# Designing a minibinder against bacterial glutaredoxin

Target, bacterial glutaredoxin: MKKITIYSTRICPYCVRAKNFFNKKNLEYTEIMIDRDPEQMREMMEKSGRQSVPQIFIGDYHVGGFDDLIEYDMDGKLEGLLG

Starting binder: GKKRNSSSASDFDFLDFKDKIREGLKTESREAIIEEYKRFVREQMGDDADDEEIEEFEEKLKEVIEELLEEQ

Modelled complex:
């Protein structure tokens, strides 16, 4: 199974929703907190093209934010990304 | 129709939020800013938020505010 990475901050409600989504599916994830780490913030922005959180990656594939994650799941595409 | 998923309502722009906090501290008390944020969290999380989660977000916001105040 590919690695799930979530870029988040300490004060982001939808980041919590994304983590809860993965927990309910028994999927492990790595959380990268960008609110104290300017370099990680810059890397998120370079990799995603976005300044907002959450930003979700599966392996090297950029899924997007919370709404994108839910859409992938609803379309039945999430399992394919995970491998 | 092409979806503009990069501008979702569920997005949280942390840098913009920090700028808003900096501006708010010029005219509002820290307590007022914290109460505004707690309302924002409740609106975003709806019925999924409980008091313990709100308190955790409040404590994290206090940490962010202290760090902003210490940035010179």
């Amino acid at each position: 199974m590919k690695k799930i990475t979530i870029y988040s901050t300490r004060i982001c409600p939808y980041c919590v929703r994304a983590k809860n989504f993965f927990n309910k599916k028994n999927l492990e994830y790595t959380e990268i907190m960008i609110d104290r780490d300017p370099e990680q913030m810059r890397e998120m922005m370079e990799k995603s093209g976005r300044q907002s959180v959450p930003q979700i990656f599966i392996g090297d594939y950029h899924v997007g934010g919370f709404d994108d994650l839910i859409e992938y799941d609803m379309d039945g595409k999430l399992e394919g990304l995970l491998g | 129709g092409k979806k503009r998923n990069s501008s979702s309502a569920s997005d949280f722009d942390f840098l913009d939020f920090k700028d808003k906090i900096r501006e708010g501290l010029k005219t509002e008390s820290r307590e007022a800013i914290i109460e505004e944020y707690k309302r924002f969290v409740r609106e975003q999380m709806g019925d999924d938020a409980d008091d313990e989660e709100i308190e955790e977000f409040e404590e994290k916001l206090k940490e962010v505010i202290e760090e902003l105040l210490e940035e010179q």

All structures and binding outcomes here are computed predictions, with no experiment behind them.

## 1. Q44E

The predicted grip of the Q44E variant on the target neither tightens nor loosens. In the binder's second helix, Q44 rests against target P13 and Y14, and its backbone hydrogen-bonds to target R17. Glutamate keeps only the Y14 contact but adds a backbone hydrogen bond there, which may offset the losses. The starting design remains the incumbent, the best so far.

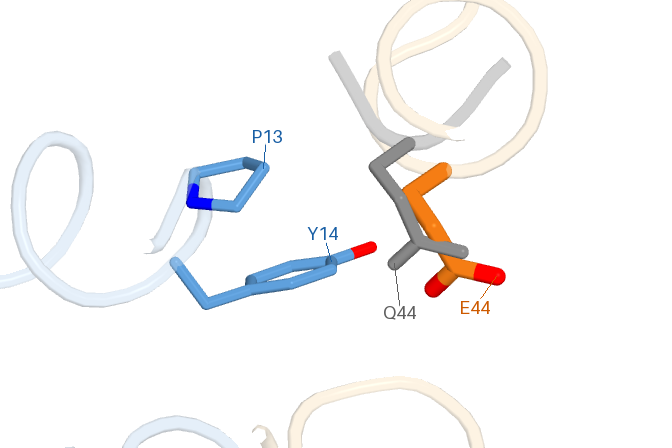
Q44E beside target P13 and Y14, with the old side chain gray, the new one orange and target residues blue. These views use one predicted model apiece and draw its polar contacts as dashes; the text follows the consensus of the predictions, so the two can differ.

## 2. F14Y

Put simply, F14Y is predicted to make this binder stick more tightly. In the first helix, F14 lies against target T9, I11, I34 and D35. Tyrosine gives up I34 but hydrogen-bonds to target R10, so a ring with a polar tip seems to suit this partly charged patch. This candidate becomes the incumbent.

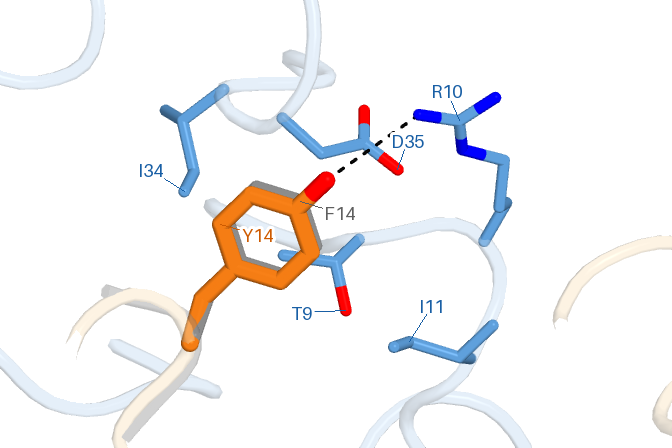
F14Y among target T9, R10, I11, I34 and D35.

## 3. K60H

The modelled complex with the K60H variant holds together less tightly than the incumbent's. Both residues touch target R10 from the third helix. However, binder Y14 and E67 lose their polar links to R10, and binder V64 leaves target I11. The shorter, stiffer histidine may unsettle its surroundings.

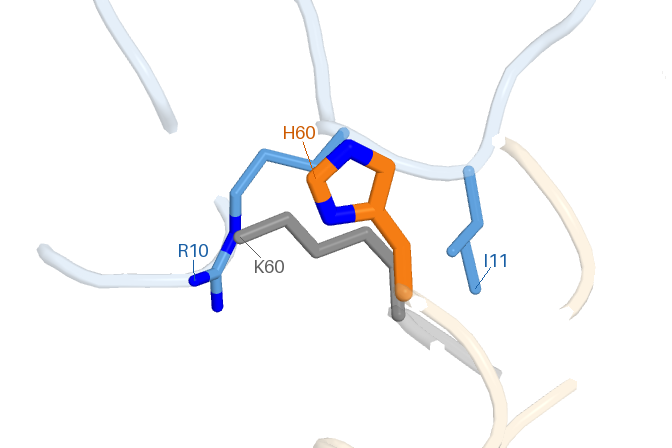
K60H near target R10 and I11.

## 4. Q44E

The Q44E variant, now built on F14Y, is expected to bind worse. Glutamate still meets target P13 and Y14, but the backbone hydrogen bond to target R17 disappears. Unlike in candidate 1, no new bond replaces it, which may explain the different outcome.

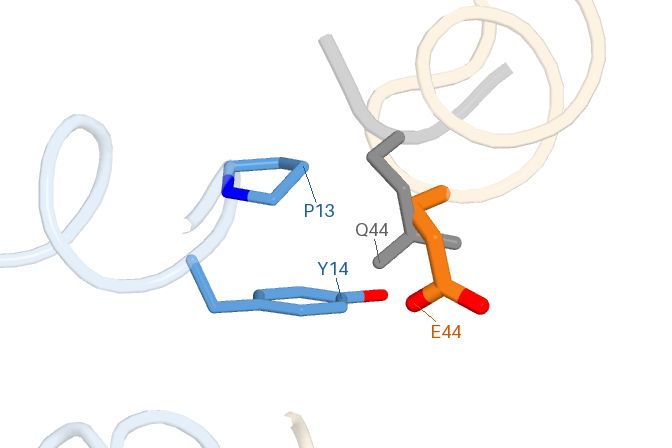
Q44E against target P13 and Y14.

## 5. S10G

Once S10G is made, the predicted interaction stays about as strong as the incumbent's. Binder loop residue S10 touches target Y14 and F66 and hydrogen-bonds to target D67. Glycine only grazes the surface, but the backbone of binder A9 now bonds to D67, perhaps compensating. The incumbent stays.

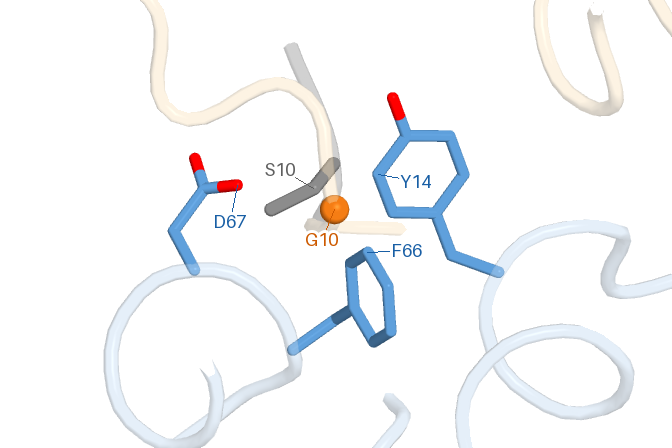
S10G beside target Y14, F66 and D67.

## 6. Y37I

In our computational screen, Y37I is predicted to weaken binding. From the second helix, Y37 leans on target I11 and hydrogen-bonds to its backbone. Isoleucine makes no lasting contact, probably because it lacks the reach and the hydroxyl. Binder F40 and M45 also lose touch with target P13 and R17, respectively, although binder D48 gains a salt bridge to R17.

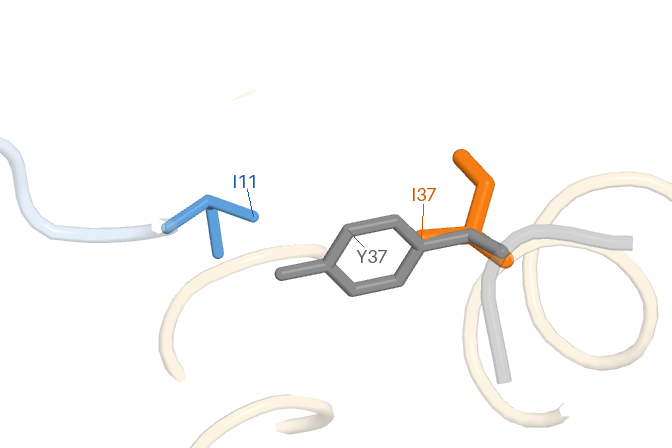
Y37I next to target I11.

## 7. V64F

The computed grip of the V64F variant loosens. V64, in the third helix, sits against target I11, whereas phenylalanine only brushes it and target R10. Binder Y14 also loses its hydrogen bond to R10. The ring may be too bulky to settle here.

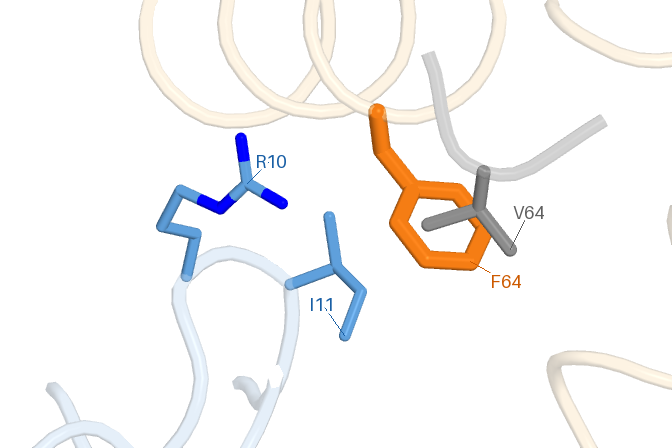
V64F near target R10 and I11.

## 8. A9G+D13E

Put simply, A9G+D13E is predicted to make the binder stick less tightly. Binder loop position 9 hardly meets the target either way. Nearby, D13 hydrogen-bonds to target Q51, while the longer glutamate rests on target S52 instead. Binder Y14 loses its bond to target R10, and binder D48 gains a salt bridge to target R17. The lost hydrogen bonds may matter, but neither change is tested alone.

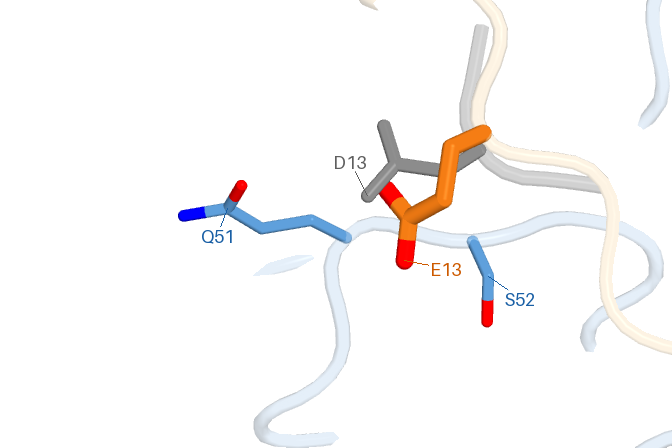
D13E beside target Q51 and S52.

## 9. F12P

The modelled complex with the F12P variant is far weaker than the incumbent's. Binder loop residue F12 nestles against target I11, C12 and V53, with a backbone-to-backbone hydrogen bond to V53. With proline, the binder cannot be placed reliably. Proline has no amide hydrogen and restricts the backbone, so it plausibly prevents that pairing.

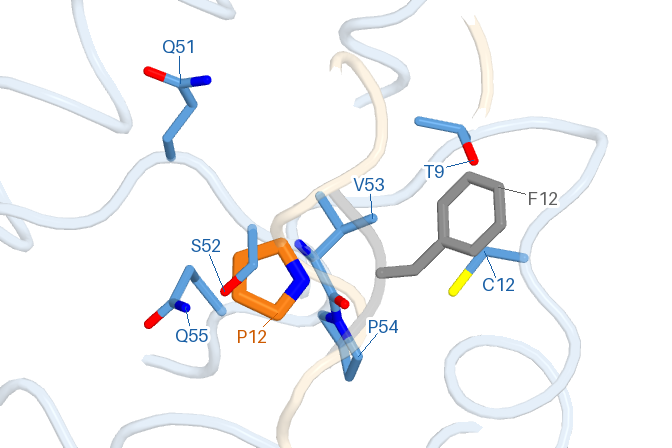
F12P laid onto the earlier design's pose, with target T9, C12 and Q51 through Q55.

## 10. S10G+D48E

The S10G+D48E variant is expected to bind better. Glycine again gives up serine's hydrogen bond to target D67. In the loop after the second helix, D48 has no stable contact in the incumbent, whereas the longer glutamate lies along target R17, forms a salt bridge with it and hydrogen-bonds to target N20. Since S10G alone makes little difference, D48E probably supplies the gain. Both changes join the incumbent.

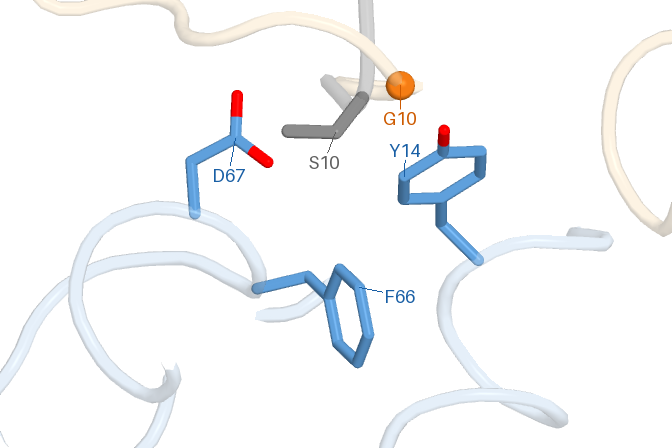
S10G near target Y14, F66 and D67.

## 11. Y37L+Q44T

Once Y37L+Q44T is made, the predicted interaction is severely undermined. Threonine retains glutamine's contacts, but leucine loses tyrosine's hold on target I11 and its backbone. Binder F40 and F57 leave target P13, and binder L61 replaces V64 against I11. The losses echo Y37I, though the two second-helix changes cannot be separated here.

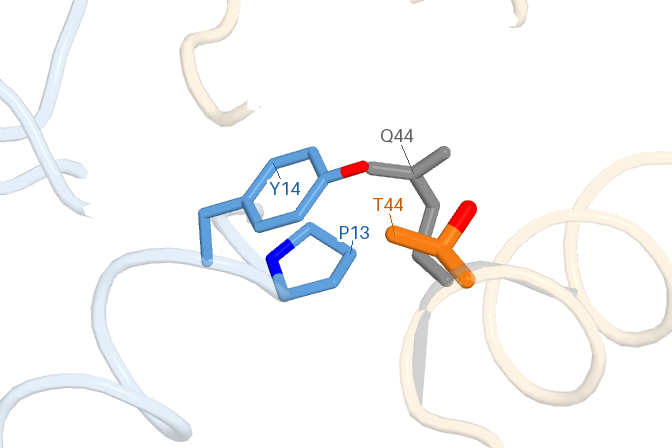
Q44T against target P13 and Y14.

## 12. F57L

In our computational screen, F57L is predicted to weaken binding. From the third helix, F57 spans target I11, C12, P13 and V16; leucine reaches only I11 and V16. Binder E48 loses its packing against target R17 and its bond to target N20. New contacts from binder F12 and E53 apparently cannot replace the broad ring.

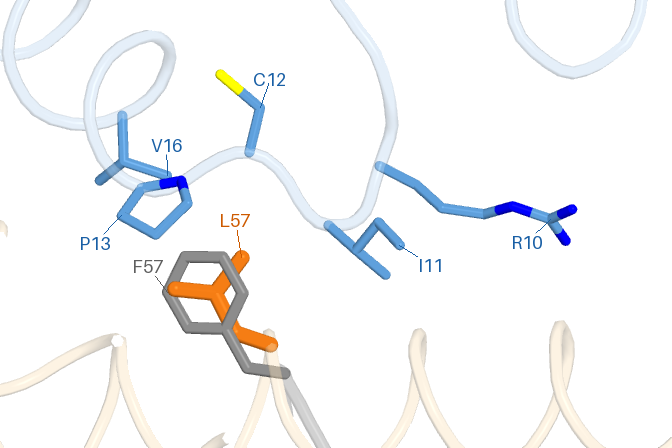
F57L among target R10, I11, C12, P13 and V16.

## 13. M45K

The predicted grip of the M45K variant loosens sharply. In the second helix, M45 fits against target P13, V16 and R17. Lysine merely skims R17, and binder E48 loses packing there along with its bond to target N20. A positive charge is probably unwelcome on a nonpolar patch beside an arginine.

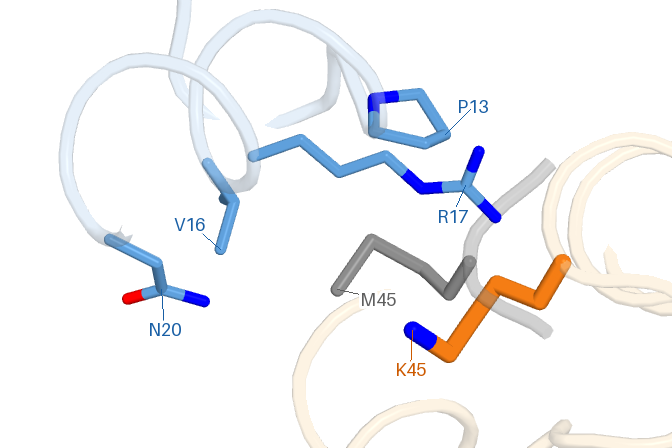
M45K beside target P13, V16, R17 and N20.

## 14. F12I

Put simply, F12I is predicted to make the binder stick more tightly. Isoleucine keeps the loop's contacts with target I11 and C12 and its backbone bond to target V53. Packing against V53 is lost, as are binder D11's links to target S52 and binder V64's contact with I11, so the contacts do not explain the gain. This candidate becomes the incumbent.

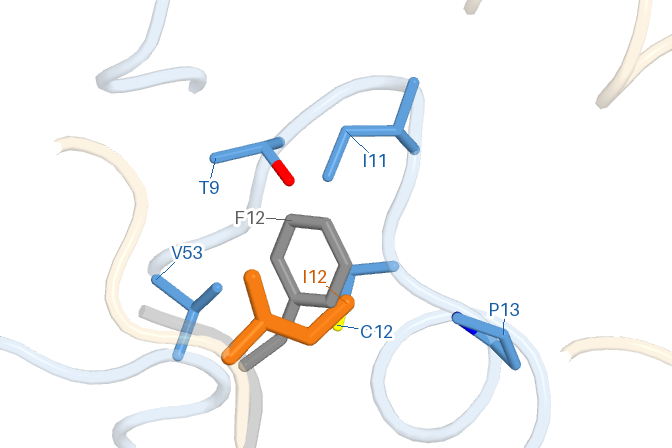
F12I among target T9, I11, C12, P13 and V53.

## 15. D11P

The modelled complex with the D11P variant is much weaker than the incumbent's. Binder loop residue D11 only brushes target Y14, S52, V53, P54 and F66, yet with proline no dependable binding arrangement emerges. Its rigid ring may distort the loop and keep neighboring binder I12 from pairing with V53.

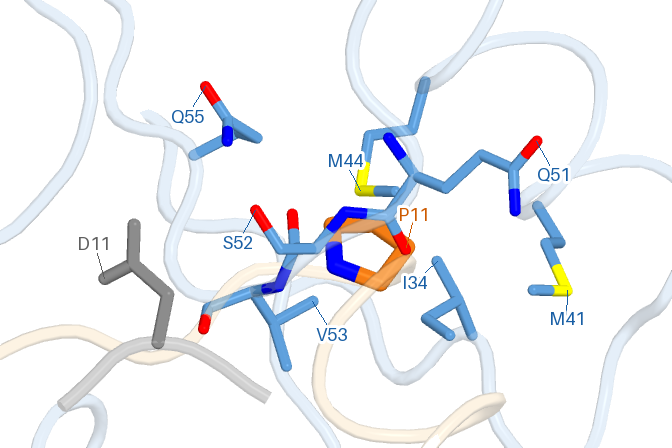
D11P laid onto the earlier design's pose, with target residues including Q51, S52 and V53.

## 16. F57L

The F57L variant, now carrying F12I, is expected to bind far worse. Leucine again loses target C12 and P13, and binder E48 no longer lies against target R17, although binder E53 gains contacts with target V16 and N20. In candidate 12, binder F12 picks up P13; I12 does not, which may explain the larger penalty.

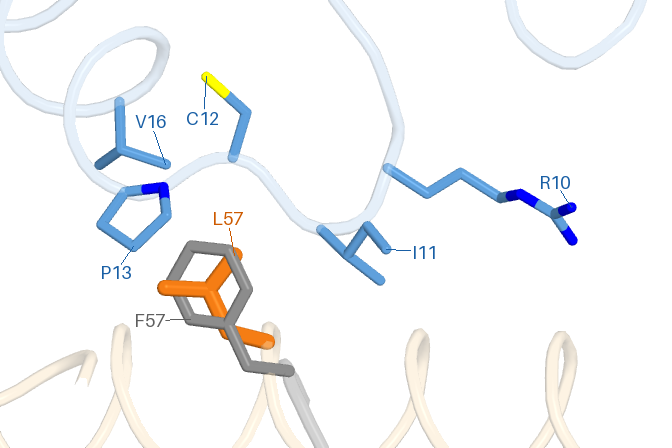
F57L beside target R10, I11, C12, P13 and V16.

## The final design and what the target wants

The best design overall carries S10G+F12I+F14Y+D48E. It is predicted to bind far better than the start, with a confidently modelled interface.

Final binder: GKKRNSSSAGDIDYLDFKDKIREGLKTESREAIIEEYKRFVREQMGDEADDEEIEEFEEKLKEVIEELLEEQ

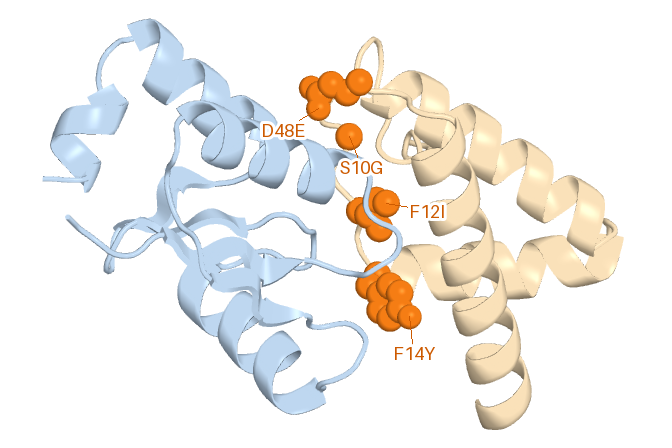
The whole final complex, with the target pale blue, the binder pale orange and side chains that differ from the start as orange spheres.

The predictions favor nonpolar cover over target I11, C12, P13 and V16. On the binder, that means a broad aromatic ring at 57, methionine at 45, and a tyrosine at 37 that also bonds to the target backbone, supported by F17, F40 and V41. Binder position 12 pairs with the backbone of target V53 and does best with isoleucine among the residues tried.

Around this core, the predictions favor tyrosine at binder position 14 and glutamate at 48, long enough to reach target R17 and N20. They also favor keeping binder Q44, K60 and V64. Binder D13 retains its bond to target Q51, and acidic E63 and E67 pair with target R10.

They disfavor proline at binder positions 11 and 12, lysine at 45, a bulky ring at 64, and smaller aliphatic side chains in place of the aromatics at 37 and 57.